User: What surface does this 63-residue minibinder cover on its target, a phosphoesterase from Bacillota?

Target: MKIGVMSDSHGNLKAVKQAVEEMGPVDVIIHLGDYVEDALYLRTITNAPVHILKGNLDSFADQGSMSLETTLGGFRVFACHGHKHGVKNDLHHLYYAGLEKSAQVILYGHTHHAYIEDDGQVLLMNPGSVGAPRLDDPASYGLITIEKGEIEAKIIPLWND

Starting binder: MSEEERREQRRQHLRAMHILMEWYRLKAAGVPDADEQMARKVGMSVEEFKRKYKEFRKALPSL

The predicted pose of the binder on its target:
């Protein structure tokens, strides 16, 4: 099973398209918000189902949800944009919110900073910003593979051609 | 491949990915000796470092 993860595209549809083309065929994509409109565009350029989360700049969007709780490839996933969990300060609130939901995978965005932590109990990932990276970060997206009951997360920095 | 060997491979992939991201961040920040800093950190020549991690990045979506 292959899961595409992207966040904080901020209207950069060229970057969204580049990420989709590079990741290739996937079973599902999760867009973590900012902007919901970019995730709606994403649905027009892929055959994969797209889960849409609302970011801090999507308060009035008609589509998307504040959080996602689902099972993918036998792993319990908790996903959100992260702005409601104080992720710019630290990850403690988000981590414990995920644990209360028995999440094995926690996905967040908002910081525009790609990050992976695996403590053996929880896989925590921020895919970074696909469309509006911080000045000291590359643009990036995430990719999760589940094979034979094993999970692996990757951050894929985008090419700047 | 045994379960233990698969876990070690995943640990190796994660370490390599952190090195790749650190390298790209130094370049994004405009650090002029980014290649040399990273090569020194991982204990290889600049030429060997660049070859290994460019190949890793290219393969990464398909791993």
């Amino acid at each position: 099973m292959k899961i595409g993860v992207m966040s904080d595209s901020h209207g950069n549809l060229k970057a969204v398209k580049q990420a989709v083309e590079e990741m290739g065929p996937v079973d599902v994509i999760i867009h973590l918000g900012d902007y919901v409109e970019d995730a709606l565009y994403l649905r027009t350029i892929t055959n994969a189902p797209v889960h849409i989360l609302k970011g801090n700049l999507d308060s009035f969007a008609d589509q998307g949800s504040m959080s996602l709780e689902t099972t993918l490839g036998g792993f319990r996933v908790f996903a959100c944009h992260g702005h409601k969990h104080g992720v710019k300060n630290d990850l403690h609130h988000l981590y414990y919110a995920g644990l209360e939901k028995s999440a094995q995978v926690i996905l967040y965005g908002h910081t525009h900073h790609a990050y992976i932590e695996d403590d053996g109990q929880v896989l925590l990932m921020n895919p970074g910003s696909v469309g509006a990276p911080r000045l000291d970060d590359p643009a990036s997206y995430g990719l999760i593979t589940i094979e034979k009951g094993e999970i692996e997360a990757k951050i894929i920095p985008l090419w700047n051609d | 491949m045994s379960e233990e060997e698969r876990r070690e491979q995943r640990r190796q992939h994660l370490r390599a990915m952190h090195i790749l991201m650190e390298w790209y961040r130094l370049k994004a920040a405009g650090v002029p000796d980014a290649d040399e800093q990273m090569a020194r950190k991982v204990g290889m020549s600049v030429e060997e470092f660049k070859r290994k991690y460019k190949e890793f990045r290219k393969a990464l979506p398909s791993l």

Model: It mainly covers strands and loops toward the target's C-terminus, where a hydrophobic patch of Ile116, Pro138, Ile155 and Pro157 is flanked by the acidic Asp136, Asp137, Glu150 and Glu152. The binder lays its first helix across this surface, with further contacts from its third helix and tail. All structures and outcomes here are computed, and none is confirmed by experiment.

User: Would the binder's Arg10Met variant bind better or worse than the starting design?

Model: Far worse, by prediction. Arg10, in the first helix, lies against target Glu150 and Glu152 and forms a salt bridge with Glu150. The methionine candidate has no reliable placement, so it is unclear whether the lost charge is the cause.

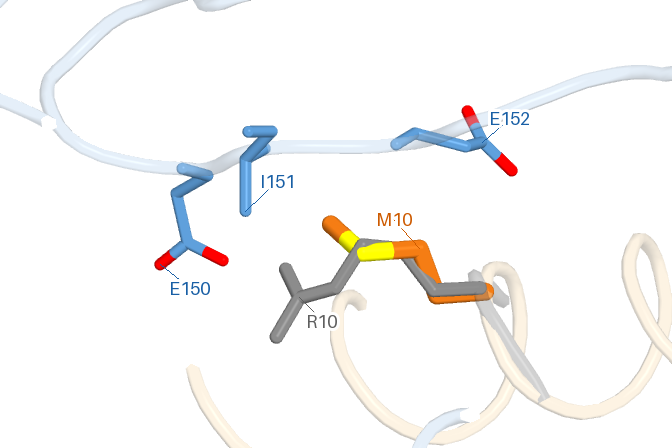
Arg10Met, with the old side chain gray, the new one orange, and target Glu150, Ile151 and Glu152 blue. Here and below, any dashes link polar atoms that lie close in one sampled model; some don't hold up in repeat predictions, and the text doesn't count them.

User: Is Arg15Glu predicted to strengthen or weaken binding?

Model: It is predicted to weaken it greatly. Arg15, also in the first helix, has no consistent target partner, so contacts don't explain this. Negative charge may be unwelcome near an acidic surface.

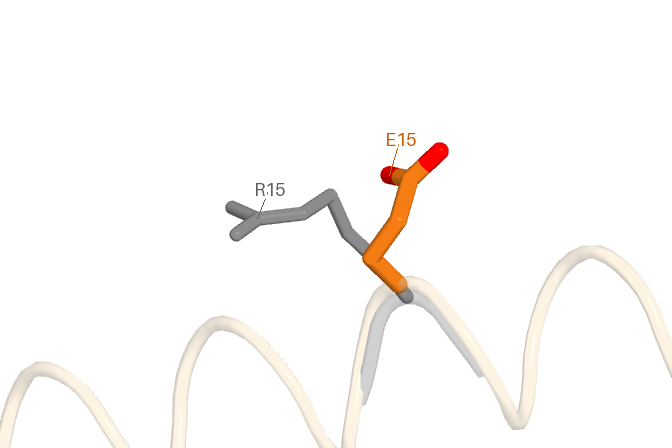
Arg15Glu, with no target residue close enough to draw.

User: Evaluate Leu60Tyr against the current lead.

Model: It probably underperforms by a wide margin. In the third helix, Leu60 rests on target Lys154 and Ile156, and its backbone hydrogen-bonds to Lys154. Tyrosine may be too bulky there.

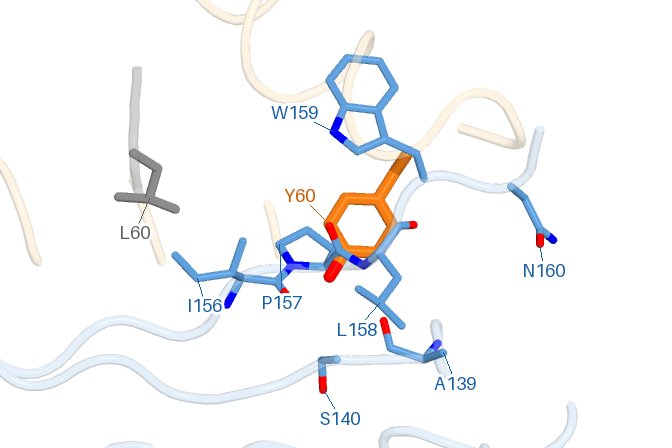
Leu60Tyr, with target residues including Ile156, Pro157 and Trp159.

User: My colleague thinks Met21Phe binds more poorly. Is that true?

Model: Yes, much more poorly in the prediction. Met21 reaches from the first helix to target Pro138, Ile155 and Pro157. A rigid ring may not fit where a flexible chain does.

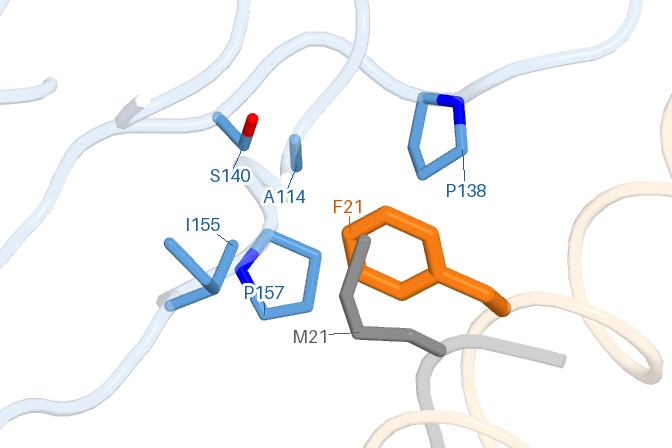
Met21Phe, with target residues including Pro138, Ile155 and Pro157.

User: Assess whether Tyr24Leu damages binding.

Model: It does; predicted binding suffers. The first helix's Tyr24 lies against target Pro138 and Pro157. Aromatic rings pair well with prolines, and leucine probably covers them less well.

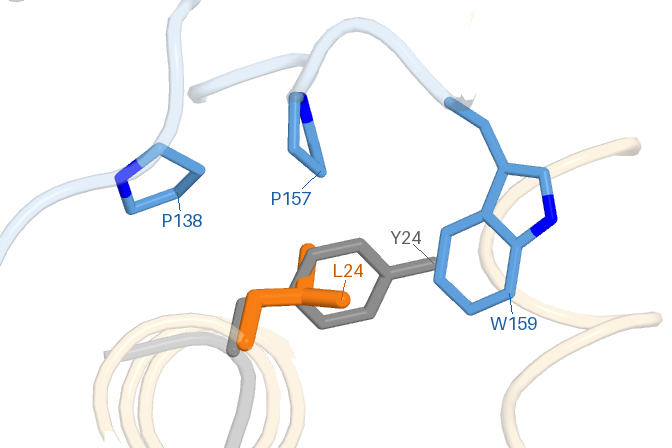
Tyr24Leu, with target Pro138, Pro157 and Trp159.

User: Would Arg6Glu bind better or worse than the current lead?

Model: Far worse, as modelled. Early in the first helix, Arg6 forms a salt bridge with target Glu150, and glutamate likely turns attraction into repulsion.

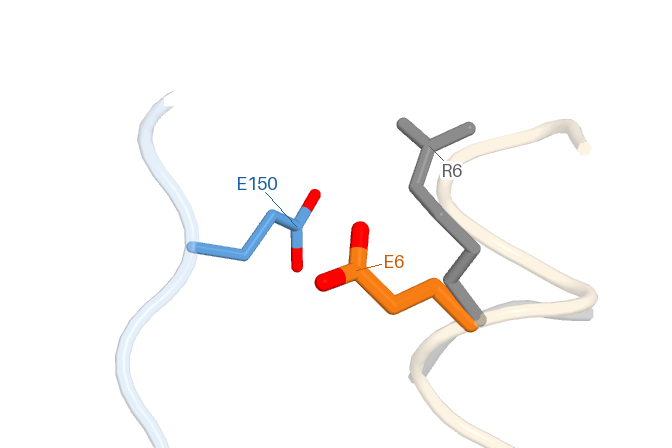
Arg6Glu, with target Glu150.

User: Should Leu14Phe strengthen or weaken binding?

Model: It is expected to weaken it sharply. Leu14, on the first helix, makes a hydrophobic contact with target Ile116. Phenylalanine is also hydrophobic, so its size or shape is the likelier problem.

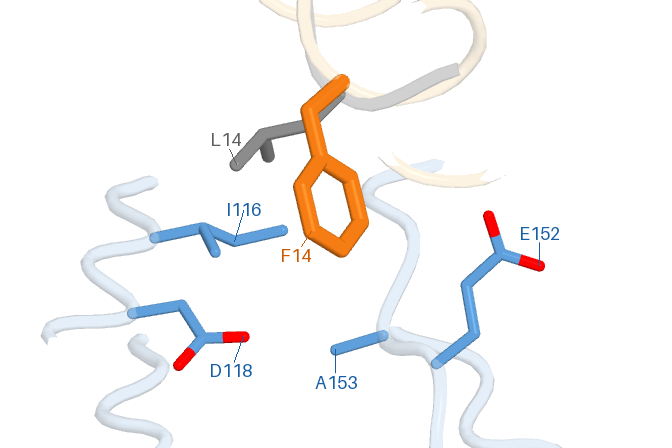
Leu14Phe, with target Ile116, Asp118, Glu152 and Ala153.

User: How does Met21Gln compare with the current lead?

Model: It probably falls far short. Glutamine has roughly methionine's reach, but its polar amide seems poorly suited to the target's Ile155 and neighboring prolines.

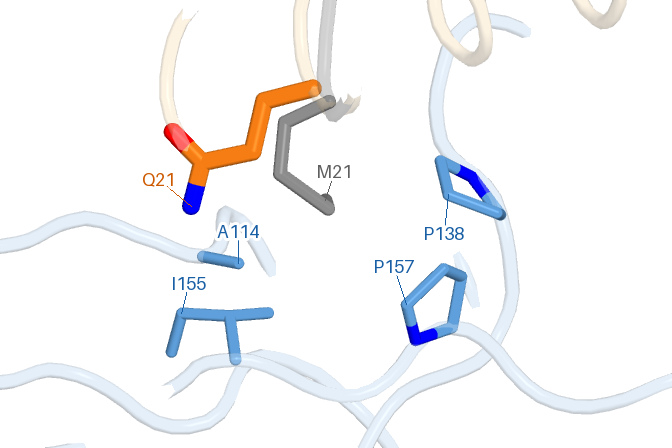
Met21Gln, with target Ala114, Pro138, Ile155 and Pro157.

User: Is Met21Tyr a poorer binder, as my colleague suspects?

Model: Yes, it is predicted to be far poorer. Tyrosine brings both a ring and a polar group to methionine's hydrophobic site, and either may interfere.

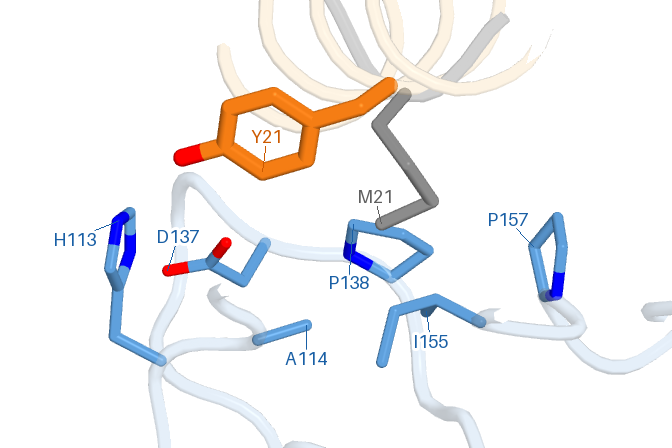
Met21Tyr, with target residues including Pro138, Ile155 and Pro157.

User: Does Ala28Met damage binding?

Model: It does; modelled binding suffers badly. Late in the first helix, Ala28 sits against target Asp136 and Asp137. That loop may leave little room for a long, nonpolar side chain.

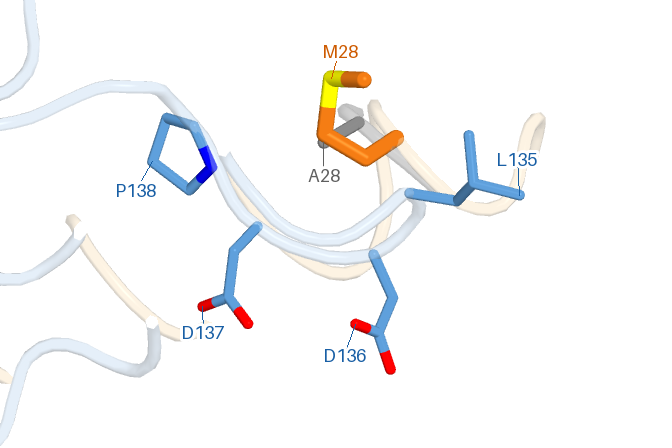
Ala28Met, with target Leu135, Asp136, Asp137 and Pro138.

User: Would His13Ser bind better or worse?

Model: Much worse, according to the prediction. His13, in the first helix, touches and hydrogen-bonds to target Glu152. Serine can donate a hydrogen bond too, but is probably too short.

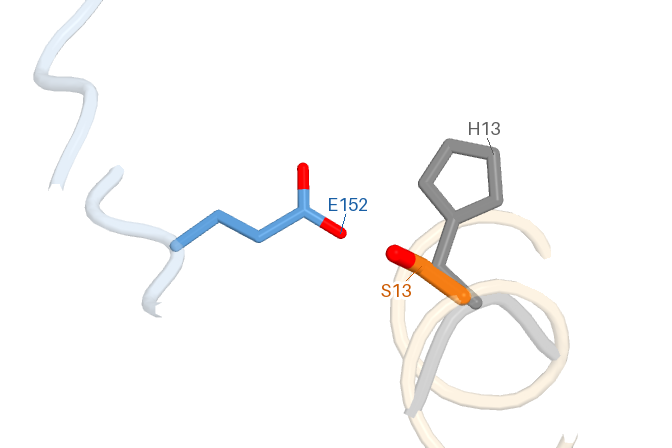
His13Ser, with target Glu152.

User: Is Met17Asn predicted to strengthen or weaken binding?

Model: It is predicted to strengthen it greatly, and this candidate replaces the starting design as the current lead. Midway along the first helix, Met17 touches target Ile116, Lys154 and Ile155. Asparagine gives up Ile116, keeps the other two and hydrogen-bonds to the backbone of Ile155. A short amide suits an exposed strand backbone, which plausibly explains the gain.

The binder also shifts. Its His13 gains a hydrogen bond to the backbone of target Ala153, its Leu14 meets target Asp118, and its Tyr24 meets target Trp159. Binder Glu3 is no longer near the like charge of target Glu150, and binder Arg10 stops packing against target Glu150 and Glu152.

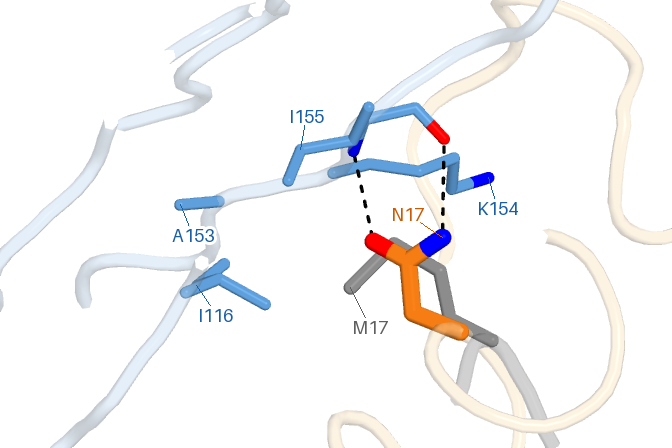
Met17Asn, with target Ile116, Ala153, Lys154 and Ile155.

User: Evaluate Pro61Tyr against the current lead.

Model: It probably underperforms severely. In this lead, the third helix's Pro61 rests on target Thr145. Tyrosine adds bulk and removes proline's backbone constraint, and either could unsettle this end.

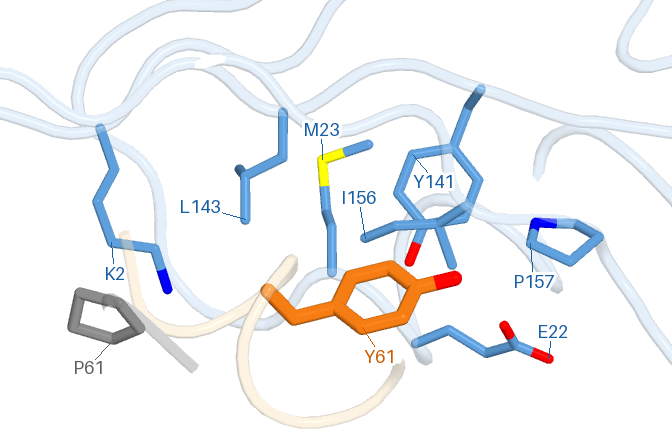
Pro61Tyr, with target residues including Lys2, Glu22 and Ile156.

User: My colleague expects Met21Arg to bind more poorly. Do you agree?

Model: Yes, computed binding drops steeply. Met21 now contacts target Ile155 and Pro157, where burying a charge is likely costly. With the other substitutions, this suggests a site for a flexible, nonpolar chain.

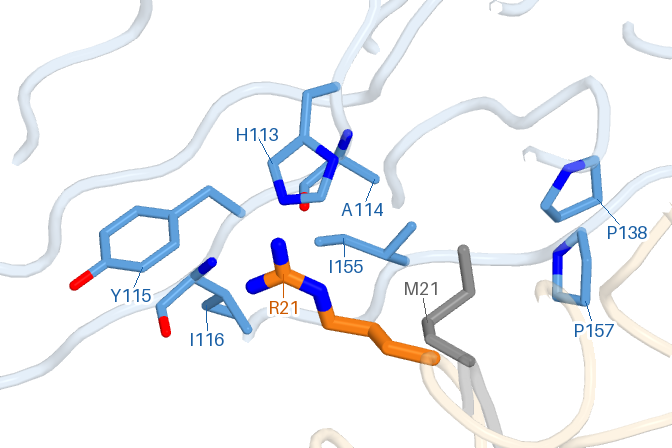
Met21Arg, with target residues including Ile116, Ile155 and Pro157.

User: Assess whether Arg25Leu damages binding.

Model: It does, heavily, in the prediction. From the first helix, Arg25 forms a salt bridge with target Asp137 and a hydrogen bond to the backbone of target Ala114. Leucine's side chain can make neither, which likely explains the loss.

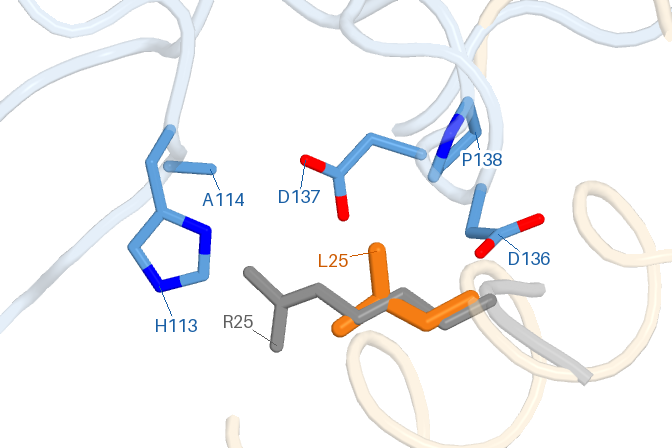
Arg25Leu, with target residues including Ala114 and Asp137.

User: Would Lys27Tyr bind better or worse than the current lead?

Model: It is predicted to bind far worse. The first helix's Lys27 lies against target Trp159. A ring might seem a natural partner, but this candidate cannot be placed with confidence, and the contacts don't show why.

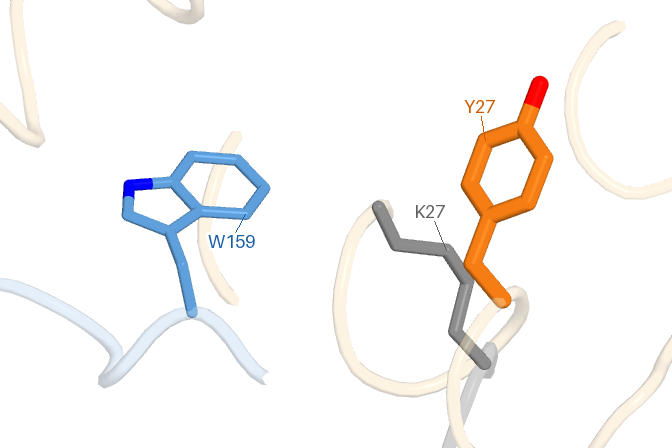
Lys27Tyr, with target Trp159.

User: Should Asn17Ala strengthen or weaken binding?

Model: It is expected to weaken it greatly. Asn17 touches target Lys154 and Ile155 and hydrogen-bonds to the latter's backbone. Alanine cannot supply that bond, suggesting that asparagine offers more than simply being smaller than methionine.

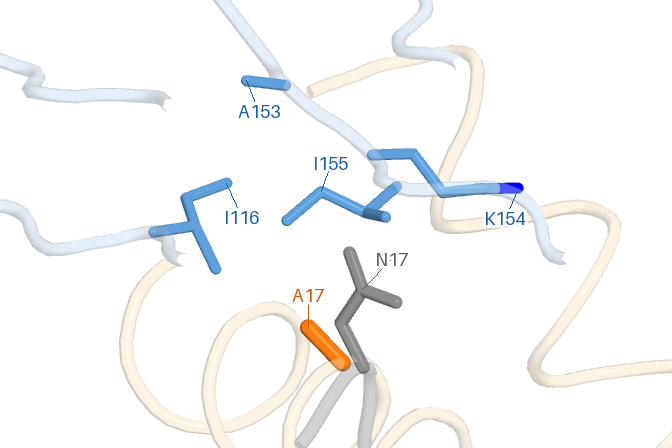
Asn17Ala, with target Ile116, Ala153, Lys154 and Ile155.

User: How does Glu3Arg compare with the current lead?

Model: It probably outperforms it, and the change is carried forward. Neither residue makes a consistent target contact from the start of the first helix, though binder Ala28 now touches target Trp159. Positive charge may suit the acidic surface, but direct contacts don't explain the gain.

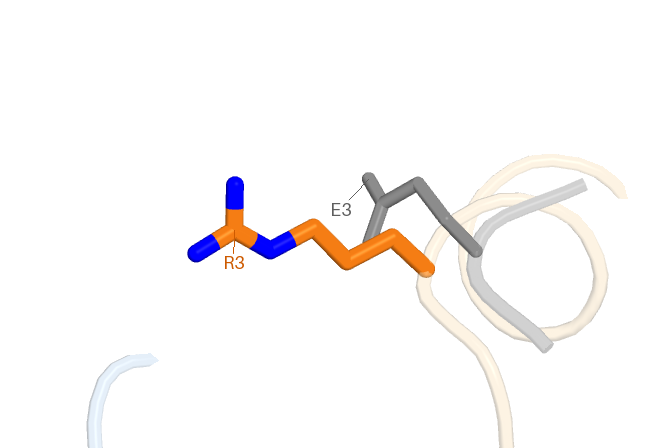
Glu3Arg, with no target residue close enough to draw.

User: Does Arg10Gly bind more poorly, as my colleague thinks?

Model: No, it is predicted to bind more strongly, and it becomes the current lead. Arg10 by now forms a salt bridge with target Asp118, whereas glycine only grazes target Glu152. The binder shifts, bringing its Arg7 against target Glu150 and its Arg6 against target Lys148, despite the latter pair's like charges. Binder His13 loses its bond to target Ala153, while binder Asn17 and Tyr24 leave target Lys154 and Trp159, respectively.

Glycine usually destabilizes helices, but removing the side chain may let this one settle differently. Methionine here fares far worse in the starting design, so either size or the accompanying changes could matter.

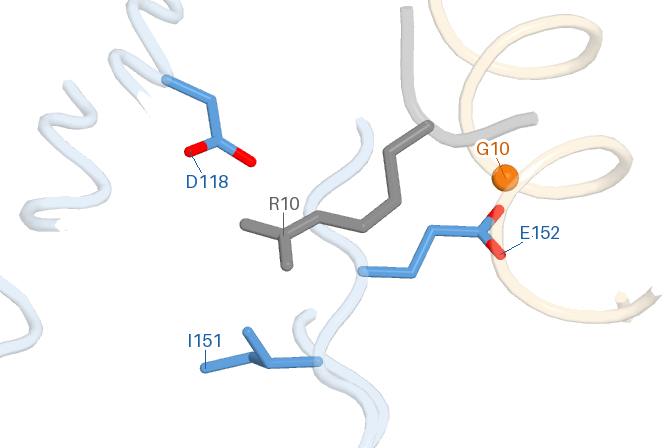
Arg10Gly, with target Asp118, Ile151 and Glu152.

User: Which candidate is best overall?

Model: Glu3Arg+Arg10Gly+Met17Asn, which has a confidently modelled interface and is predicted to bind far better than the start.

Its sequence: MSREERREQGRQHLRANHILMEWYRLKAAGVPDADEQMARKVGMSVEEFKRKYKEFRKALPSL

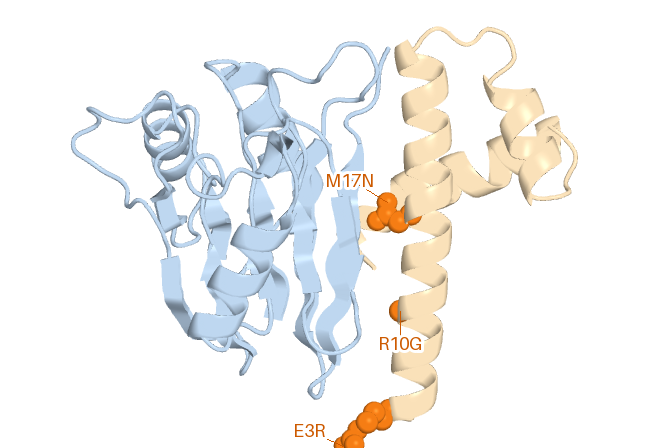
The whole complex, with the target pale blue, the binder pale orange and the changes Glu3Arg+Arg10Gly+Met17Asn as orange spheres.

User: What does this target want from a binder?

Model: The predictions favor a helix with asparagine at position 17, bonded to the backbone of target Ile155, among well-fitted hydrophobic side chains. Binder Leu14 covers target Ile116, while the binder's flexible Met21 and aromatic Tyr24 cover target Pro138 and Pro157.

Around that center, they favor positive or hydrogen-bonding partners for the target's acids. Binder Arg7, His13, Arg25 and Arg57 meet target Glu150, Glu152, Asp137 and Glu22, respectively, although no candidate tests positions 7 or 57. On the binder, they also favor arginine at 3, glycine at 10 alongside the other changes, and keeping Lys27, Leu60 and Pro61.

They disfavor glutamate at binder positions 6 and 15, rings or polar groups at 21, shorter replacements for His13, Asn17 and Arg25, and extra bulk at 14, 28, 60 and 61.